# Tuning a minibinder against an ECF sigma factor

The starting design is a 66-residue minibinder with three helices, two of which lie against a mostly helical patch of its target, an ECF-subfamily RNA polymerase sigma-70 factor from Actinomycetes.

Target: MEESEAWQQALRGDGEAFGHVFDQHSDRVYRHACRLVDSRSDAEDVTAAAFLELWRLRRRVRLVNGSVLPWLLVTASNVARNQRRATRRYRALLDRLPRSPESIQPDDGISEDLLEGLRSLSTPDLHLLCLVVLEGYQVAEAAELLGLSATAARSRLHRARARVREVAHATQVAIEEGS

Starting design: MEDIRLRILIRMFERAMKRKVRSGDDDFDEELVAVLELLLRFADKDNAEYVIKILIRISREFKKER

This is the structural model for those sequences.
């Protein structure tokens, strides 16, 4: 069964079909969330929120090449950014309490300087870079999902890649000098 | 439990339950049922007790939300 067929069954409320969509994409959405948040617990929550949004908004979701994955990745990025702001405020309130340390190791081997570069991007630039560079979608496909012209998407992507390289380089230099 | 997918599904249930309790809207019943169907898909004899205990704990937390 093609993903687009499973998605059509899920739109009709078929829980088994939605389960197939979850099986197909949950790991990749989770790994994406791990790139954007500070703990496995937060990444699990971001992933959960993204799939709940997929269920809630299912009739408005636009497929890219028959897949909901690009929509899920964009949604997870939005949730992660909101969650990081709330987490910072919440952590300030909890600084008086002991906490369990949790850490994330990126499964795909992304370095800390690259992760900092990704975190420096505006939300639209992050979406574009993640879809095209990290996930391999065509610029035109990413542009369509994001509501950009192909020309605007190419221009933004070029600048976003340069920004990531700049921040990654500065981070690498700071690590070497502060050792 | 170290199954990342099961942990994600449990968080989905927690979020759906919170929304249902705070809203009382019947539309959130469908969301909650959909999440329970996903959980049943991943529940088996090895993790059923863990899943049930977690669901009970979450349900009790929201019952106490008065």
């Amino acid at each position: 069964m093609e993903e687009s067929e499973a998605w059509q069954q899920a739109l009709r409320g078929d829980g088994e079909a939605f389960g197939h969509v979850f099986d197909q994409h949950s790991d990749r959405v989770y790994r994406h969330a791990c790139r954007l948040v500070d703990s496995r617990s937060d990444a699990e929550d971001v992933t959960a929120a993204a799939f709940l949004e997929l269920w809630r908004l299912r009739r408005r979701v636009r497929l890219v090449n028959g897949s909901v994955l690009p929509w899920l990745l964009v949604t997870a990025s939005n949730v992660a950014r909101n969650q990081r702001r709330a987490t910072r405020r919440y952590r300030a309130l909890l600084d008086r309490l002991p906490r369990s340390p949790e850490s994330i190791q990126p499964d795909d081997g992304i370095s800390e300087d690259l992760l900092e570069g990704l975190r420096s991007l505006s939300t639209p630039d992050l979406h574009l870079l993640c879809l095209v560079v990290l996930e391999g979608y065509q610029v035109a496909e990413a542009a369509e999902l994001l509501g950009l012209s192909a020309t605007a998407a190419r221009s933004r992507l070029h600048r976003a890649r340069a920004r990531v390289r700049e921040v990654a380089h500065a981070t690498q230099v700071a690590i070497e000098e502060g050792s | 439990m170290e199954d990342i997918r099961l942990r994600i599904l449990i968080r989905m249930f927690e979020r759906a339950m919170k929304r249902k309790v705070r809203s009382g809207d019947d539309d959130f019943d469908e969301e909650l049922v959909a999440v329970l169907e996903l959980l049943l898909r991943f529940a088996d004899k090895d993790n059923a007790e863990y899943v049930i205990k977690i669901l009970i704990r979450i349900s009790r937390e929201f019952k106490k939300e008065r």

From the binder's first helix, I8, L9 and M12 cover a hydrophobic surface that includes target F22, A48, F51 and L52, while arginines reach the surrounding acidic residues. From its second helix, A34, L38 and F42 meet target W55, F18 and F22.

All structures and binding effects here are computed, and none has been tested experimentally. Each candidate is built on the template, the best design so far.

## 1. I4R/R5K

Is I4R/R5K a tighter or looser binder than the starting design? Tighter, by prediction. On helix 1, R4 keeps isoleucine's contact with target Y30, reaches E44 and forms a salt bridge with D27. K5, like the arginine, meets target F22 and D23. The added charge plausibly suits this acidic edge, and both mutations enter the template.

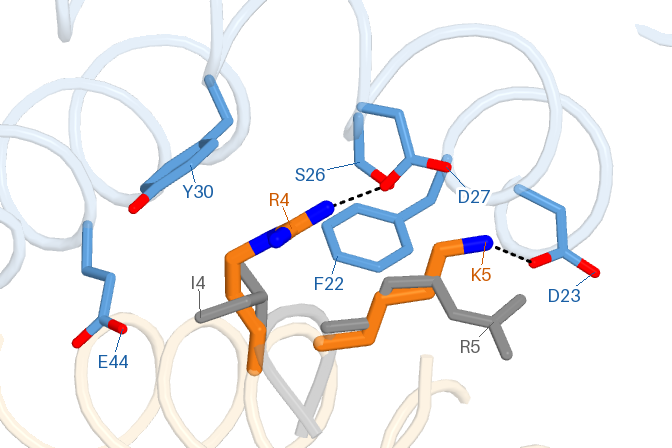
I4R/R5K, with old side chains in gray, new ones in orange, and target residues including D23, D27 and Y30 in blue. Each close-up shows one of several predicted models, with close polar atoms joined by dashes; the discussion ignores those that don't recur across predictions.

## 2. I8E/M12F/F42Y

Does I8E/M12F/F42Y improve affinity? No, predicted affinity is far poorer, and the binder cannot be placed reliably. In the template, I8 nestles among target F22, E44, T47 and A48, so glutamate there would probably bury one acid beside another.

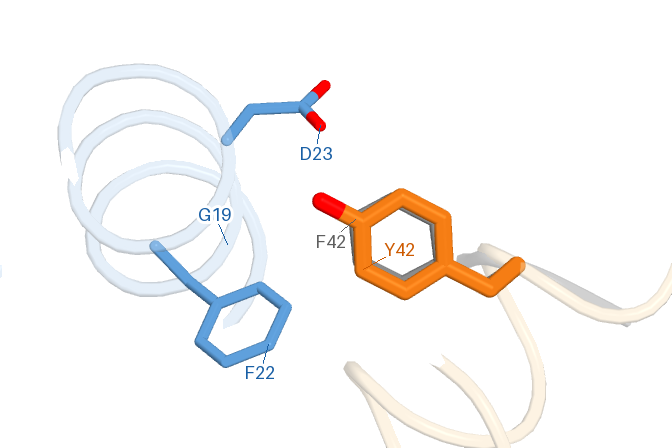
F42Y, overlaid on the template's pose, near target F22 and D23.

## 3. R7E/R19E/R41H

After R7E/R19E/R41H, how well does the design bind? It is expected to bind much less well. E19 pairs with target R56 instead of E53, but H41 loses the salt bridge to target D23, and E7 turns attraction to target E44 into likely repulsion.

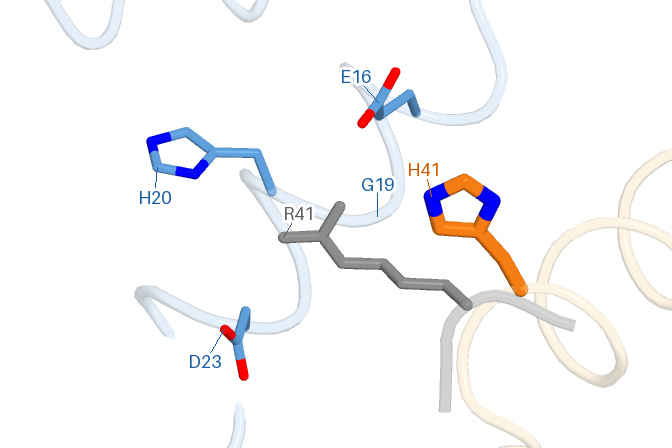
R41H near target E16, H20 and D23.

## 4. R15F/A34R/L38F

How does binding shift, if at all, with R15F/A34R/L38F? Predicted binding shifts sharply downward. F15 rests against target D45 without arginine's salt bridge. R34 adds a hydrogen bond to the target's G13 backbone, and F38 trades target G19 for G15. Binder M12 loses target L52, suggesting that the new side chains disturb the fit.

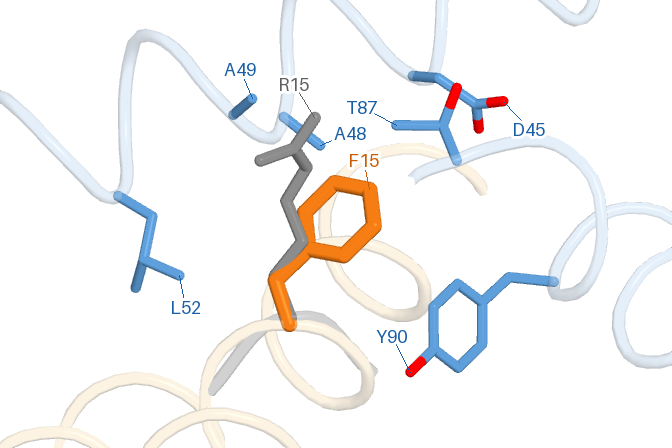
R15F near target D45, A48 and A49, with the template overlaid on the new pose.

## 5. R11D/M12K/A34M

What happens to predicted affinity with R11D/M12K/A34M? It falls steeply, and no dependable pose emerges. Misplaced charge is a likely cause: D11 would face target E44, arginine's former partner, while K12 would enter the nonpolar patch of target A48, F51 and L52.

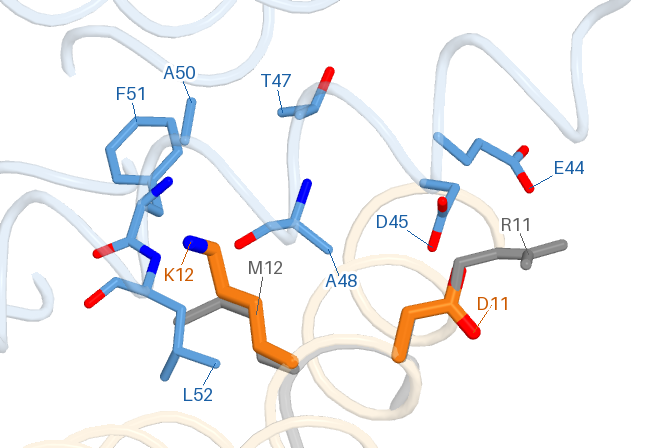
R11D/M12K, overlaid on the template's pose, near target E44, D45 and F51.

## 6. R4Q/R11K/R19N

Is R4Q/R11K/R19N tighter or looser than the template? Neither; predicted affinity is about equal, and the template stays. Salt bridges to target D27, E44 and E53 disappear, though Q4 hydrogen-bonds to target Y30 and K11 keeps the bond to target S41. Those bridges appear replaceable.

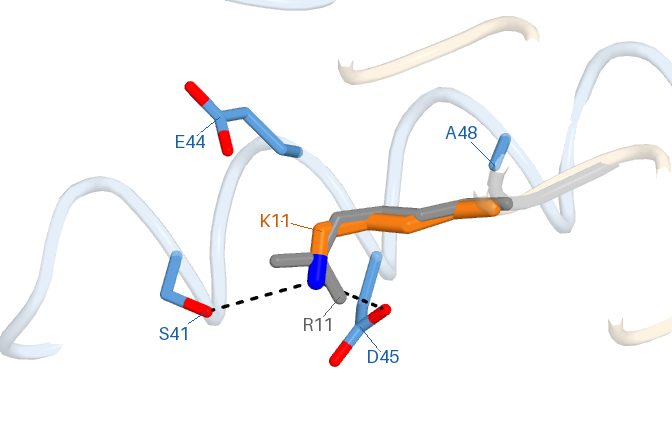
R11K near target S41, E44 and D45.

## 7. R19Y/E37I

Does R19Y/E37I give better affinity? No, modelled affinity is poorer. Y19 leans on target L52, giving up both the salt bridge to E53 and a like-charge encounter with R56. I37 sits more closely against target G15. The contacts do not clearly explain the loss.

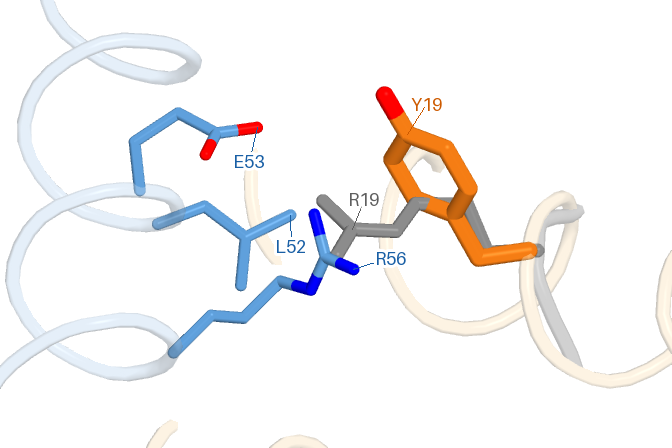
R19Y near target L52, E53 and R56.

## 8. R4L/K5L/L38M

How well does the design bind after R4L/K5L/L38M? Far less well, by prediction, with no trustworthy pose. Leucines cannot reproduce the salt bridges from R4 and K5 to target D27 and D23. Since candidate 6 tolerates losing the first, K5L is a reasonable suspect.

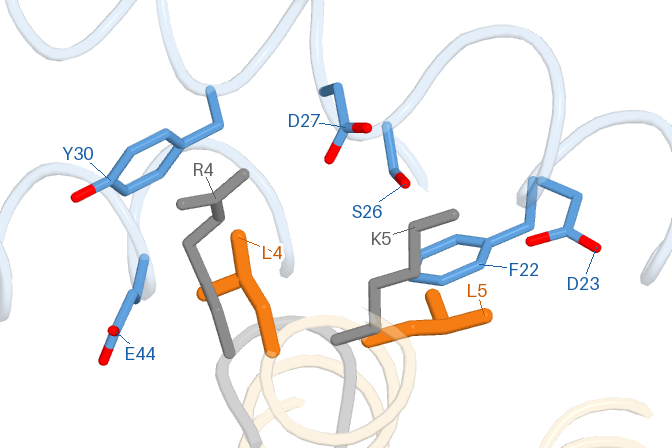
R4L/K5L, overlaid on the template's pose, near target D23, D27 and Y30.

## 9. R11L/R41M

Which way does binding move with R11L/R41M? Computed binding moves down. L11 still touches target E44 but loses the salt bridge there and the hydrogen bond to S41. M41 exchanges its bridge to target D23 for contact with E16. Either mutation could be responsible.

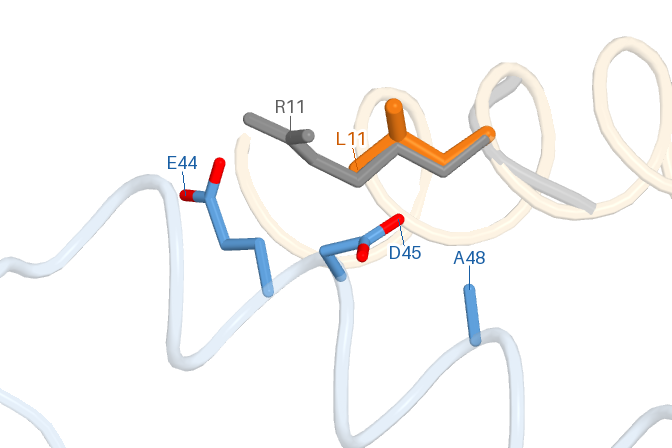
R11L near target E44 and D45, with the template overlaid on the new pose.

## 10. R4H/E37D/L38I

How does predicted affinity respond to R4H/E37D/L38I? It falls. H4 replaces the salt bridge to target D27 with a hydrogen bond and no longer reaches E44. D37 settles against target G15, and I38 retains target F18 and G19. These modest changes leave the cause unclear.

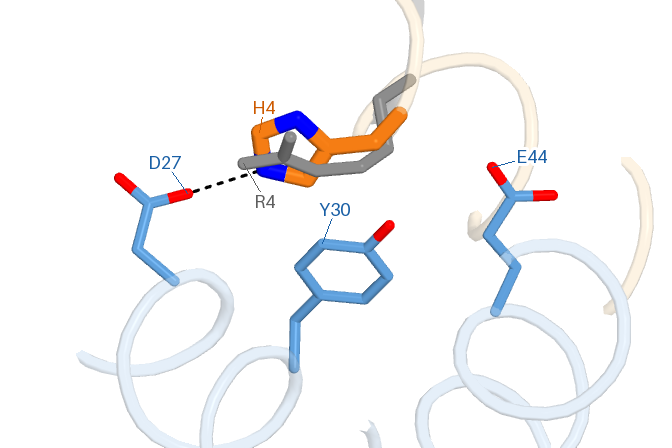
R4H near target D27, Y30 and E44.

## 11. I8L/M12E

Is I8L/M12E a tighter or looser binder? It is predicted to be far looser, and its placement is uncertain. L8 stays hydrophobic, so the likelier problem is E12, which puts a charge where methionine covers target A48, F51 and L52.

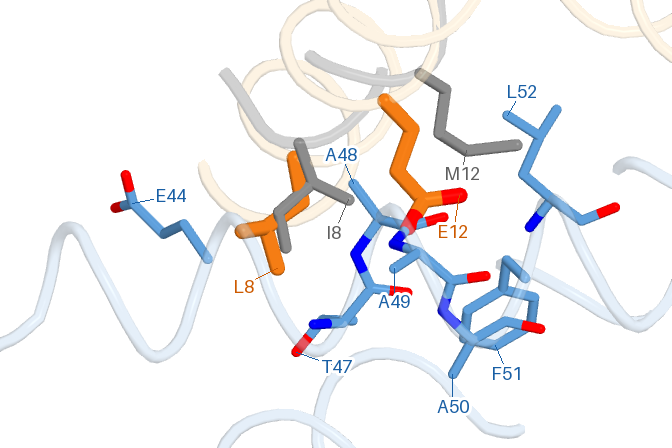
I8L/M12E, overlaid on the template's pose, near target A48, F51 and L52.

## 12. R15E/L38F

Does R15E/L38F bind better than the template? No, predicted affinity is much poorer. E15 reaches target L52 and Y90 but forfeits the salt bridge to D45. F38 again swaps target G19 for G15, and binder R41 loses its bridge to target D23. Charge reversal and ring bulk may both hurt.

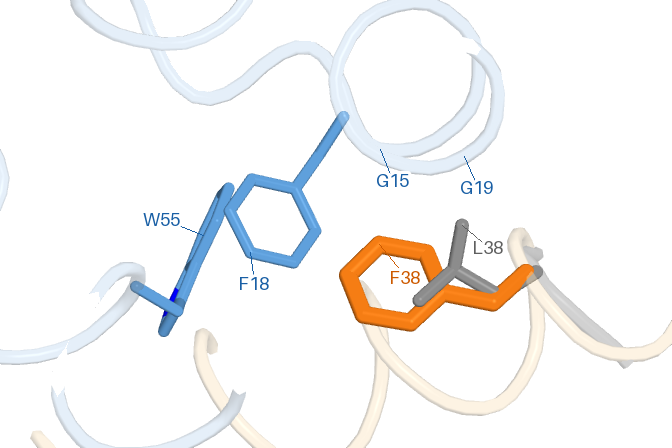
L38F near target G15, F18 and G19, with the template overlaid on the new pose.

## 13. R7K/M12Y/R15E

After R7K/M12Y/R15E, how does binding fare? It is expected to be far weaker, and no convincing pose is found. K7 preserves its charge, but Y12 may crowd methionine's site beside target F51, and E15 cannot pair with target D45.

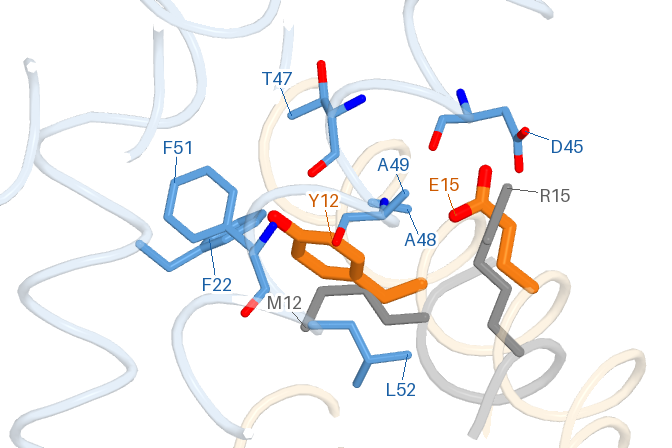
M12Y/R15E, overlaid on the template's pose, near target D45, F51 and L52.

## 14. R15M/L38M/Y50E

How does binding shift with R15M/L38M/Y50E? Predicted binding shifts upward. M15 gives up its salt bridge and lies across target D45, A48 and A49, while binder R11 switches from target E44 to D45. M38 keeps target F18 and G19 and adds F22. Flexible methionine may fit where phenylalanine does not. E50, on helix 3, makes no lasting target contact. All three mutations join the template.

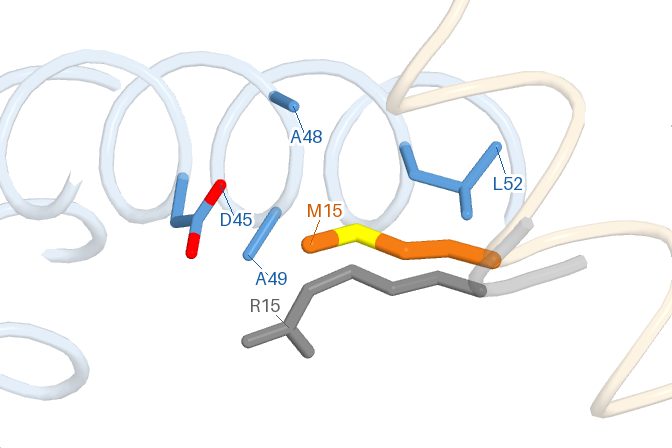
R15M near target D45, A48, A49 and L52.

## 15. K5T/A16L/E30A

What does K5T/A16L/E30A do to predicted affinity? It drops sharply. T5 loses lysine's salt bridge and backbone hydrogen bond to target D23, and A30 loses a bridge to target R58. L16 only grazes target L52, which alanine contacts. As in candidate 8, removing the charge at binder position 5 may be costly.

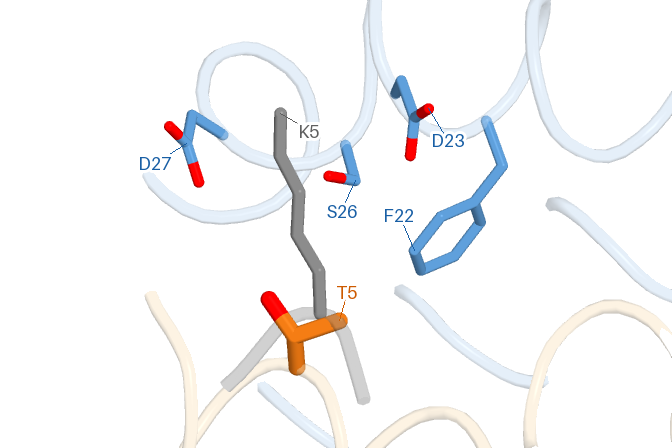
K5T near target F22 and D23.

## 16. R4M/R7S/F42E

Is R4M/R7S/F42E tighter or looser? Neither; modelled affinity roughly matches the template, which stays. M4 and S7 lose their salt bridges but still touch target D27 and E44, respectively. E42 leaves target F22 and sits near the like-charged D23. Binder R11 regains target S41 and E44, perhaps compensating.

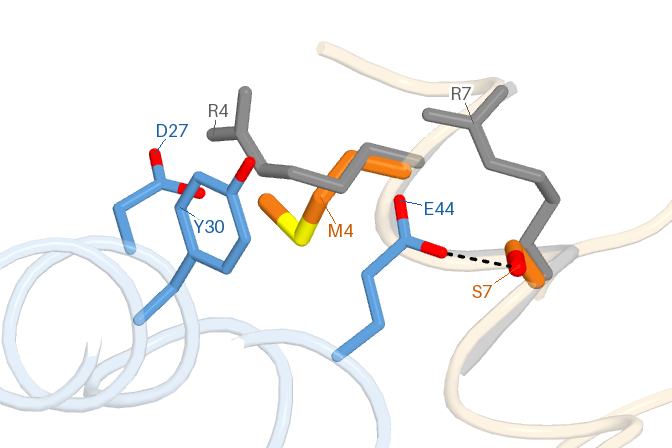
R4M/R7S near target D27, Y30 and E44.

## 17. G24K/R41M/F62I

Does G24K/R41M/F62I improve affinity? Yes, predicted affinity is better. M41 lies along target E16, G19 and H20, without arginine's polar bonds to H20 and D23. Packing seems sufficient here, though K24 in a loop and I62 on helix 3, neither in steady contact with the target, could help indirectly. All three are carried forward.

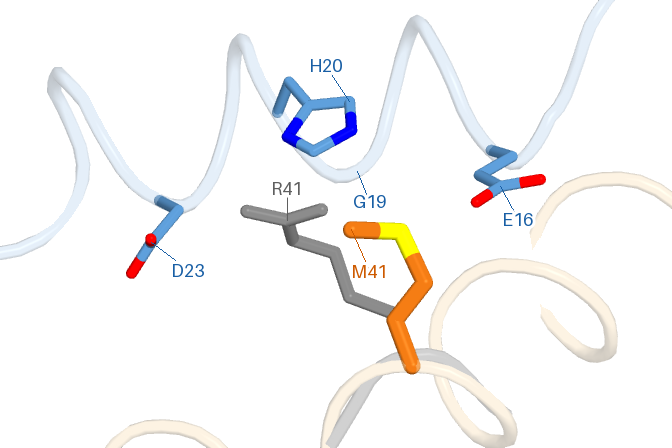
R41M near target E16, G19, H20 and D23.

## 18. R11L/E65R

How well does the design bind after R11L/E65R? Less well, by prediction. L11 touches target E44, D45, R88 and L94 but loses the salt bridge to D45. R65, on helix 3, approaches the like-charged target R89. Together with candidate 9, this suggests that leucine is a poor match at binder position 11.

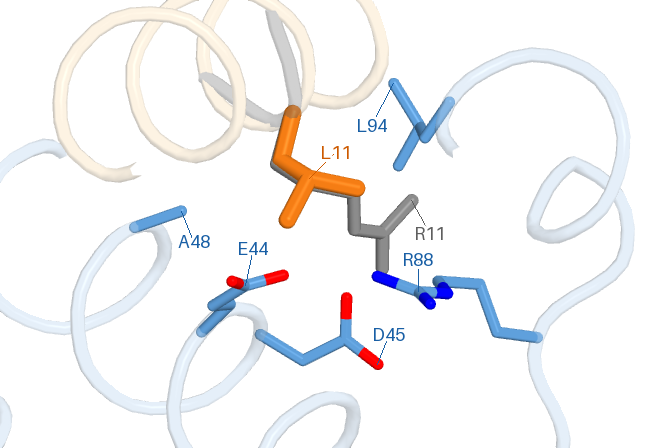
R11L near target E44, D45, R88 and L94, with the template overlaid on the new pose.

## What this target wants

The best design is candidate 17, which carries I4R/R5K/R15M/G24K/L38M/R41M/Y50E/F62I. Its interface is confidently modelled, and it is predicted to bind far better than the start.

Final design: MEDRKLRILIRMFEMAMKRKVRSKDDDFDEELVAVLEMLLMFADKDNAEEVIKILIRISREIKKER

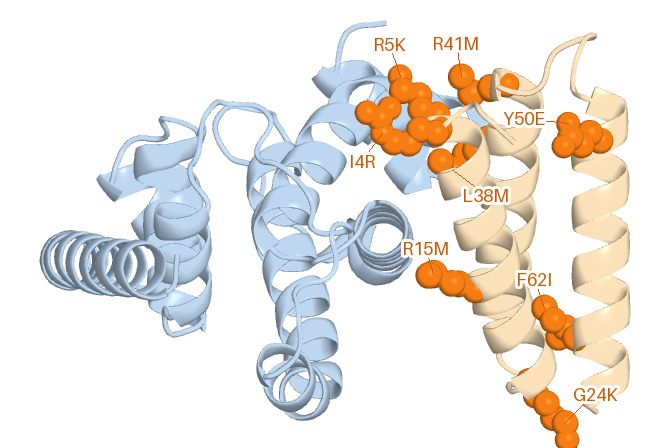
The final complex, with the target pale blue, the binder pale orange and the mutated side chains as orange spheres.

Because mutations always arrive in groups, lessons about single positions are inferences. The predictions favor a hydrophobic center, with binder I8, L9 and M12 covering target F22, A48, F51 and L52. They also favor extending that center with flexible methionines at binder positions 15, 38 and 41.

At the rim, they favor positive side chains at binder position 5, facing target D23, and position 11, facing target E44 and D45. Binder positions 4, 7, 19 and 42 accept some substitutions.

The predictions argue against burying charge at binder position 8 or 12, placing aromatic rings at 12, 15 or 38, and pointing acids from 7, 11 or 15 toward the target's acidic edge.